Recognition of a lipocalin-domain protein by a minibinder

The target was a lipocalin/cytosolic fatty-acid binding domain-containing protein.

Target sequence: MKKIMLFLLSLMCLGGCADEPVTVDNTTVRQLDLKRFMGRWYEIARYDHKFERGMTNVTATYTLLDNGRIDVVNEGLKDGKRKTANGKGKLPDASEPGKLKVAFFLWFYADYYVLDIAPDYSYALVGSSSDKYLWIMSRTKALPQSVLTGLLDNLRRRGYDTTKLIWVRQ

Starting binder sequence: PFPPLPPFDNMSPEEITIAILIGLPILEIMFRKAIRDSGGDPEKIREITKDYEQKLETGLNYLKYYIEKAKEEQ

All structures and binding outcomes described here were computed predictions, and none was measured experimentally.

1. P4Y in the binder's N-terminal loop and Y62L in its second helix were together predicted to weaken binding. P4 had rested against target A110, Y133 and W135, and Y62 against target F51 and F105. The variant could not be placed reliably on the target, so neither mutation could be singled out. The starting design remained the incumbent.

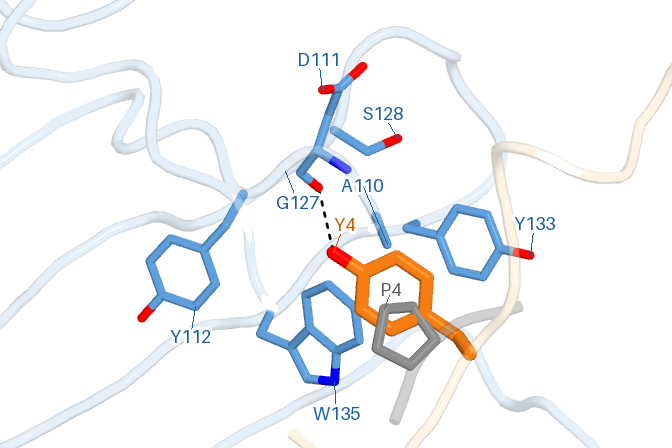
P4Y near target A110, Y133 and W135, with the old side chain in gray, the new one in orange and target residues in blue. Throughout, dashed lines are the polar contacts of just the one model drawn; the text goes by what most predictions agree on, which may be fewer bonds.

2. With F2W in the loop and K64D in helix 2, predicted affinity increased. The tryptophan kept the phenylalanine's contacts with target E52, M55, N74, E75, K83 and A85, giving up V58 but reaching F51 and T84. The aspartate removed a positive charge from beside target K50, which it only grazed. Binder D51 also gained a hydrogen bond to target N86. Broader aromatic packing, relief of repulsion or both may have helped, and both mutations entered the incumbent.

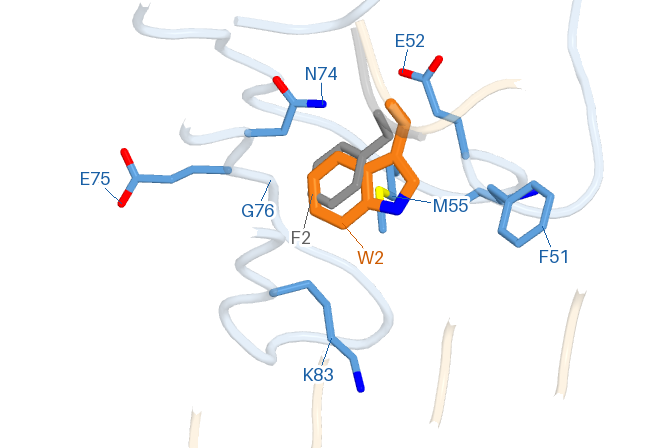
F2W among target F51, E52, M55, N74, E75 and K83.

3. The pair P4Y and Y62M came out behind in the prediction. Y4 lay against target F51 instead of the proline's site at A110, Y133 and W135. M62 retained target F105 and reached F108 but left F51, and binder D51 lost its bond to target N86. As in step 1, P4Y came with the loss of the aromatic ring at binder position 62, so their effects could not be separated.

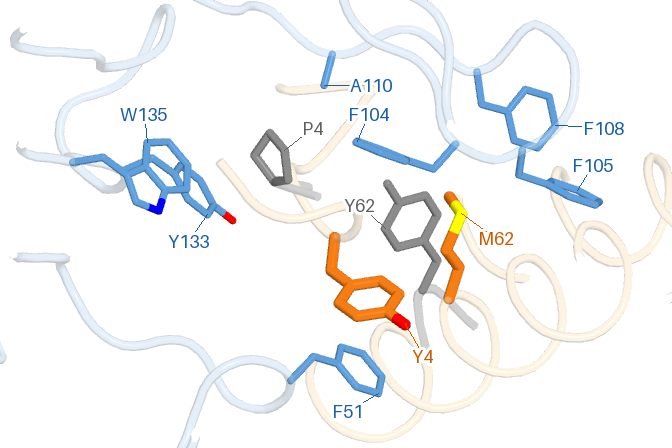
P4Y and Y62M with target F51, F105, F108, A110, Y133 and W135.

4. P7K in the loop and A19L in helix 1 left predicted affinity essentially unchanged. Where P7 had packed against target A110, K7 formed a main-chain hydrogen bond with Y109 and a salt bridge with D111. Unlike proline, lysine has a backbone NH to donate. L19 kept the alanine's contact with target F108 and added L8. The new contacts brought no evident net benefit, and the incumbent stayed.

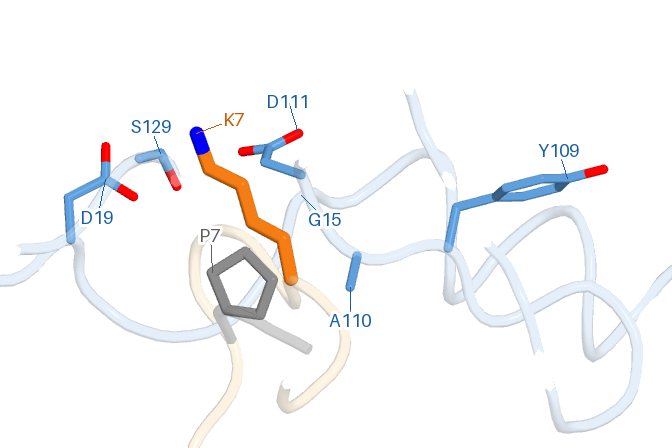
P7K beside target Y109, A110 and D111.

5. The predicted effect of F8L in the loop and K55Y in helix 2 was strongly negative. F8 had packed against target F108, whereas the smaller leucine found no stable partner. Y55 settled on target F104, which the lysine had only brushed, while binder W2 lost target F51. The new aromatic contact apparently did not compensate for those surrendered in the binder's loop.

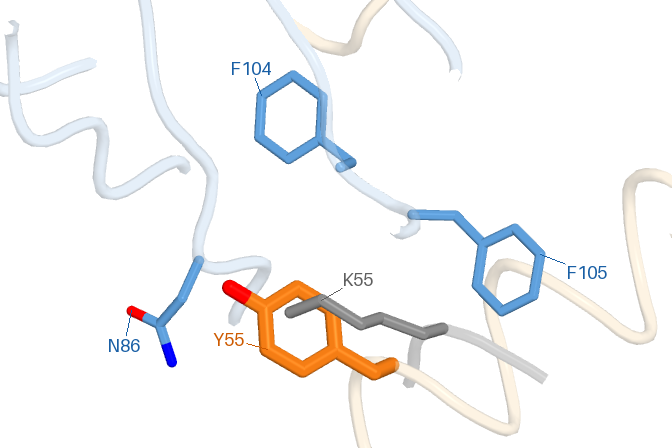
K55Y near target N86, F104 and F105.

6. Combining P1Q and W2H in the loop with E57Y in helix 2 was predicted to weaken binding greatly. P1 had packed against target Y112, W135 and M137 and bonded through its backbone to N74; Q1 lay at T84 and A85 instead. H2 kept only target F51 and M55 of the tryptophan's partners, and position 57 had no lasting contact before or after. The binder shifted, pulling its P4 from target A110 and Y133, which suggested that its first two residues had anchored the loop.

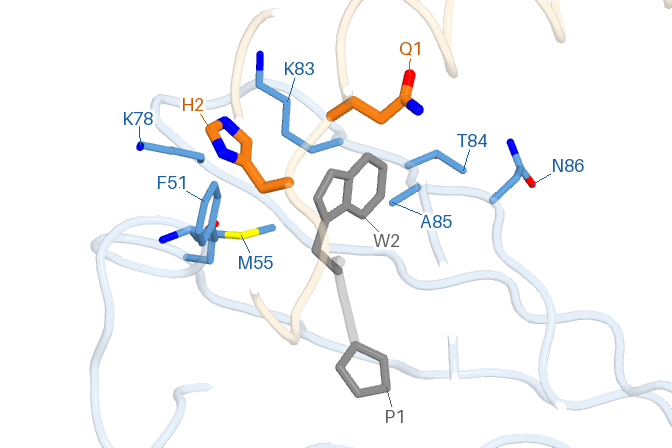
W2H and P1Q with target F51, M55, T84 and A85, the old binder overlaid on the new pose.

7. Predicted affinity fell sharply with I20F and I26L in helix 1 and G59L in helix 2. I20 had packed against target F105 and F108, I26 against W107, and G59 had lain at the edge of F105. No dependable pose emerged. Added bulk at positions 20 and 59 might have crowded this aromatic target loop, but there were no new contacts by which to test the idea.

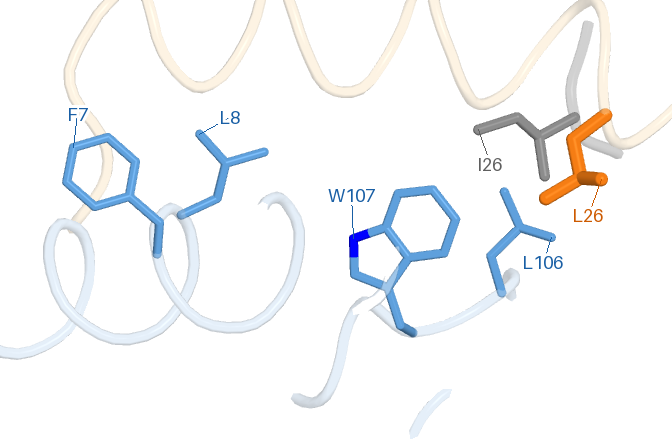
I26L near target F7, L8, L106 and W107.

8. Q54W and Y62A, both in helix 2, came out far behind in the prediction. Q54 had only skimmed target T84, A85 and N86, while Y62 had packed against F51 and F105. The variant's placement was again uncertain. Alanine could hardly have spanned those two target rings, although the bulky tryptophan may also have fitted poorly.

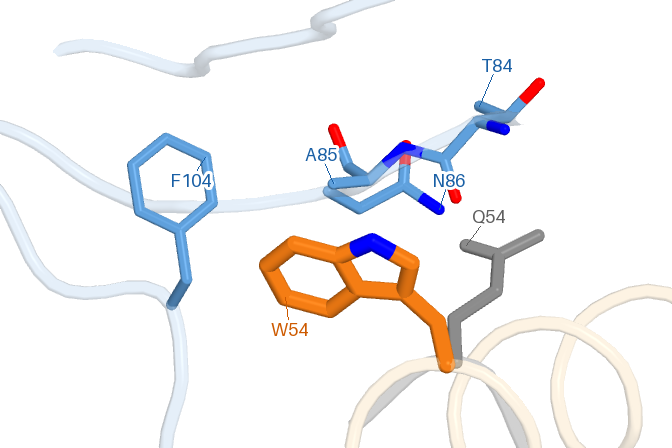
Q54W near target T84, A85 and N86, the variant overlaid on the earlier design's pose.

9. W2M and P3Y in the loop, with Q54Y in helix 2, had a large negative predicted effect. Of the tryptophan's broad site on the target, M2 retained only A85. Y3 kept the proline's contact with target F51 but lost F104, and Y54 stayed as peripheral as the glutamine. Binder D51 also lost its bond to target N86. As in step 6, a smaller side chain at position 2 seemed unable to cover the tryptophan's surface.

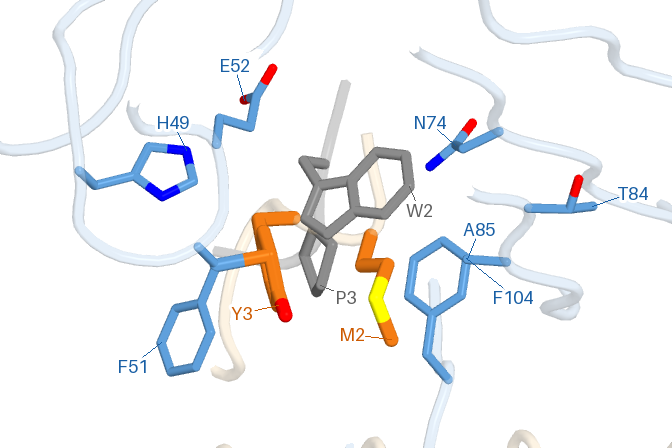
W2M and P3Y with target F51, E52, N74, A85 and F104.

10. For P6H in the loop, L24V in helix 1 and D51A in helix 2, predicted affinity decreased steeply. H6 left the proline's partner, target F108, and merely grazed Y109 and A110. The shorter V24 scarcely reached target F105, on which the leucine had packed, and A51 could not replace the aspartate's hydrogen bond to target N86. Each mutation gave up an interaction, so all may have contributed.

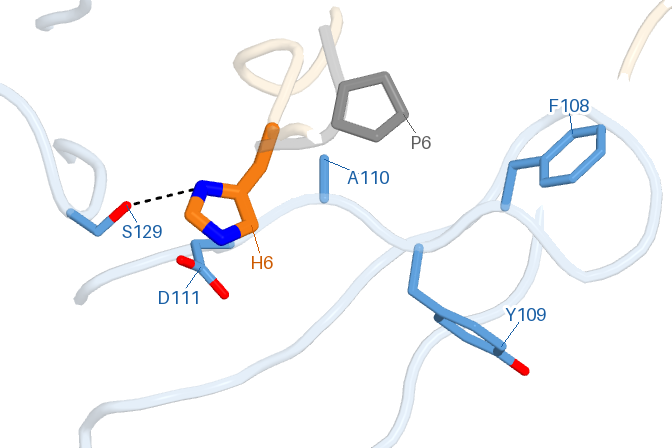
P6H beside target F108, Y109 and A110.

11. P4Y and P7K in the loop, with F31Y in helix 1, were predicted to strengthen binding greatly. Y4 kept the proline's contacts with target A110, Y133 and W135, extended to V102, F104 and D111, and hydrogen-bonded to the D111 backbone. K7 traded packing on target A110 for a main-chain bond with Y109. Position 31 made no stable target contact in either form, and binder E57 gained a salt bridge to target K83. All three mutations entered the incumbent.

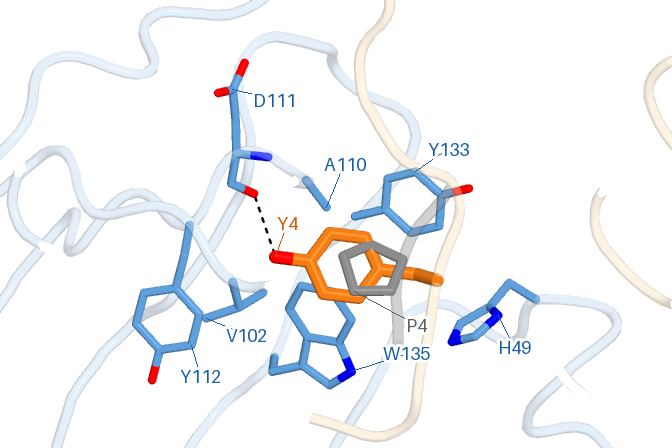
P4Y among target V102, A110, D111, Y133 and W135.

12. The variant with P6M in the loop and M30W in helix 1 finished far behind the new incumbent in the prediction. M6 packed against target F108 as the proline had, and W30 engaged L106 and W107, where the methionine had only brushed L106. Binder K55 lost a hydrogen bond to the backbone of target N86, but Q54 gained one. The contacts did not explain so large a decline, though losing proline may have loosened the binder's loop.

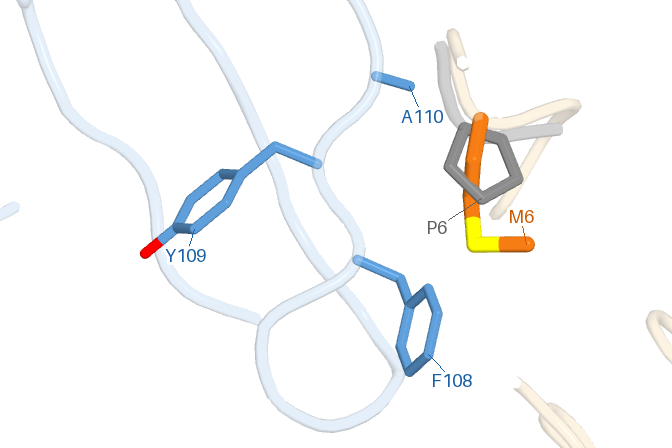
P6M beside target F108, Y109 and A110.

13. P3M in the loop and D51Q in helix 2 markedly decreased predicted affinity. M3 kept the proline's contact with target F104 but exchanged A85 for F51. Q51 touched target N86 without the aspartate's hydrogen bond, and binder L27 lost target F105. New contacts from binder W2, Y4 and K7 did not make up the difference. The proline's rigidity, the aspartate's bond or both may have mattered.

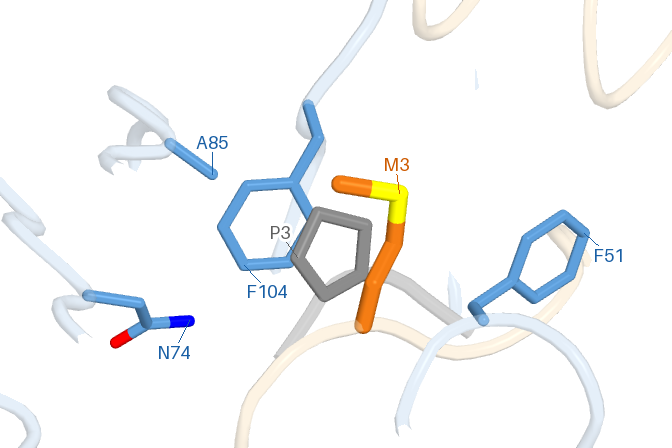
P3M with target F51, N74, A85 and F104.

14. The predicted effect was strongly negative for G23W in helix 1 combined with K55Q and T58M in helix 2. W23 packed against target L8, L106 and W107, where the glycine had made little contact. Q55 replaced the lysine's bond to the target N86 backbone with bonds to the backbone of F104 and L106, and M58 added F105 to the threonine's contact with F104. However, binder I26 lost target W107, L27 lost L106, and E57 lost K83. The larger residues seemed to displace existing packing.

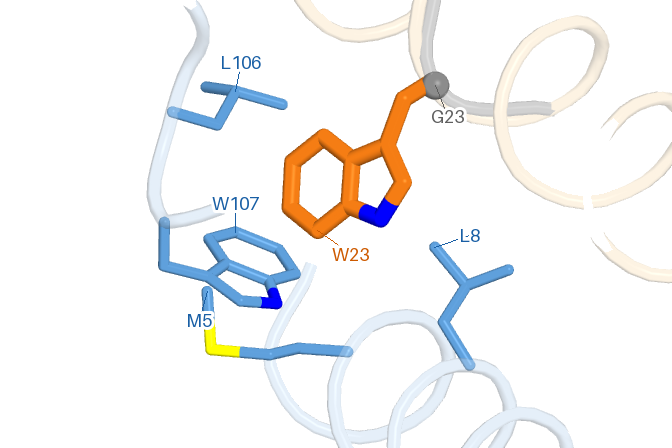
G23W near target L8, L106 and W107, the old binder overlaid on the new pose.

15. I26L in helix 1, with K55E and Y62A in helix 2, was predicted to weaken binding severely. L26 preserved the isoleucine's contact with target W107. E55 left the target N86 backbone to bond with that of L106 and pack on F105. A62 lost both of the tyrosine's partners, target F51 and F105. Every replacement of binder Y62 had accompanied a decline, a plausible reason why P4Y fared worse in steps 1 and 3 than in step 11, though the other mutations differed too.

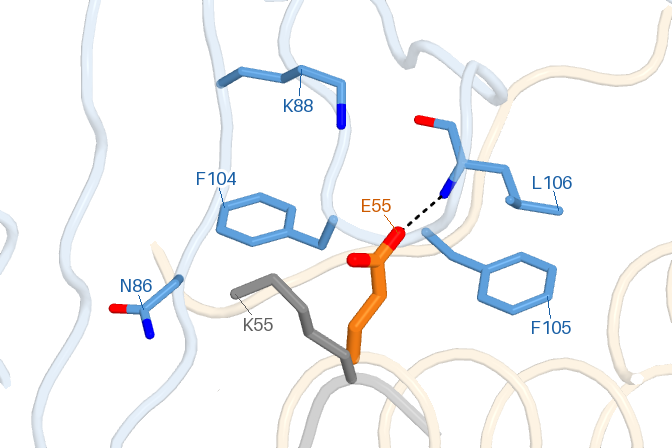
K55E near target N86, K88, F105 and L106.

16. With K7G in the loop and I20R in helix 1, predicted affinity dropped substantially. K7 had bonded through its main chain to target Y109, and I20 had packed against F108. The variant had no trustworthy pose. Glycine could in principle have kept the backbone bond but probably made the loop more flexible, while arginine introduced a charge at a hydrophobic contact.

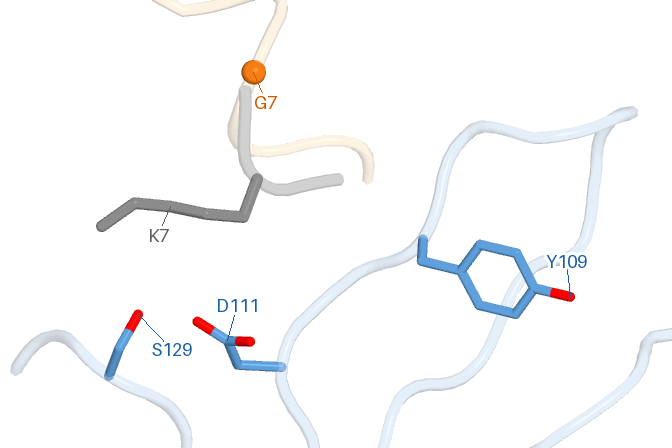
K7G near target Y109, D111 and S129.

17. L5I and F8L in the loop, with I20L in helix 1, came out behind in the prediction. I5 abandoned the leucine's contact with target F51 and only skirted A110 and Y133. L8 held target F108 this time, and L20 touched F105 as well as F108, but binder E57 lost its salt bridge to target K83. Isoleucine's branching close to the backbone may have suited position 5 poorly.

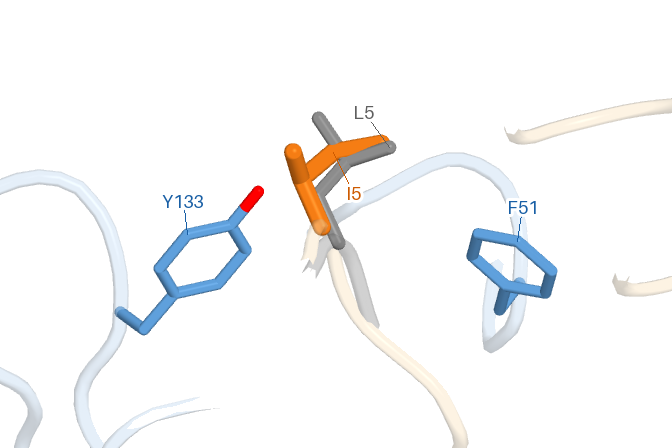
L5I with target F51 and Y133.

The best design was the incumbent from step 11, carrying F2W, P4Y, P7K, F31Y and K64D. It came out far ahead of the start in the prediction, with a confidently modelled interface.

Final binder sequence: PWPYLPKFDNMSPEEITIAILIGLPILEIMYRKAIRDSGGDPEKIREITKDYEQKLETGLNYLDYYIEKAKEEQ

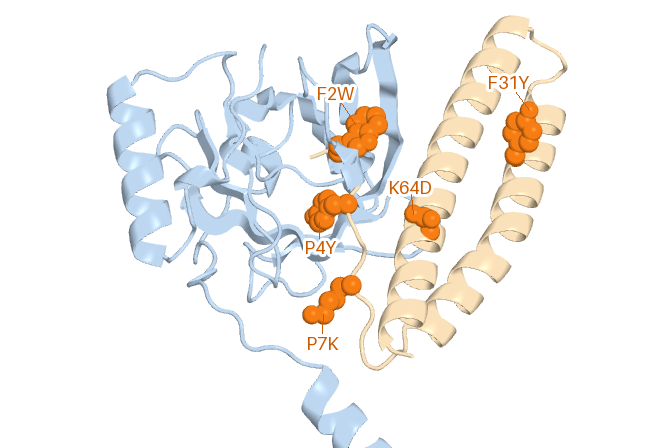
The final complex, with the target in pale blue, the binder in pale orange and the side chains that differ from the start as orange spheres.

The predictions favored a proline-rich N-terminal loop bearing two large aromatic side chains: W2, spread from target F51 and M55 to K83 and A85, and Y4, which combined packing against target Y133 and W135 with a hydrogen bond to the D111 backbone. Around them, the preferred binder kept prolines at positions 1, 3 and 6, leucine against target F51 at 5, a main-chain bond to target Y109 at 7, and phenylalanine against target F108 at 8.

On the helices, the predictions favored aliphatic I20, L24, I26 and L27 against the target loop from F105 to F108, and aromatic Y62 across target F51 and F105. Binder D51 and K55 supplied hydrogen bonds to target N86, E57 paired with target K83, and D64 avoided a like charge beside target K50. Because mutations were always combined, these preferences remained inferences. The predictions argued against shrinking binder positions 2 or 62, replacing the retained prolines, placing charge at 20, or adding bulk at 23, 30 or 54, where any new contacts came with lower predicted affinity.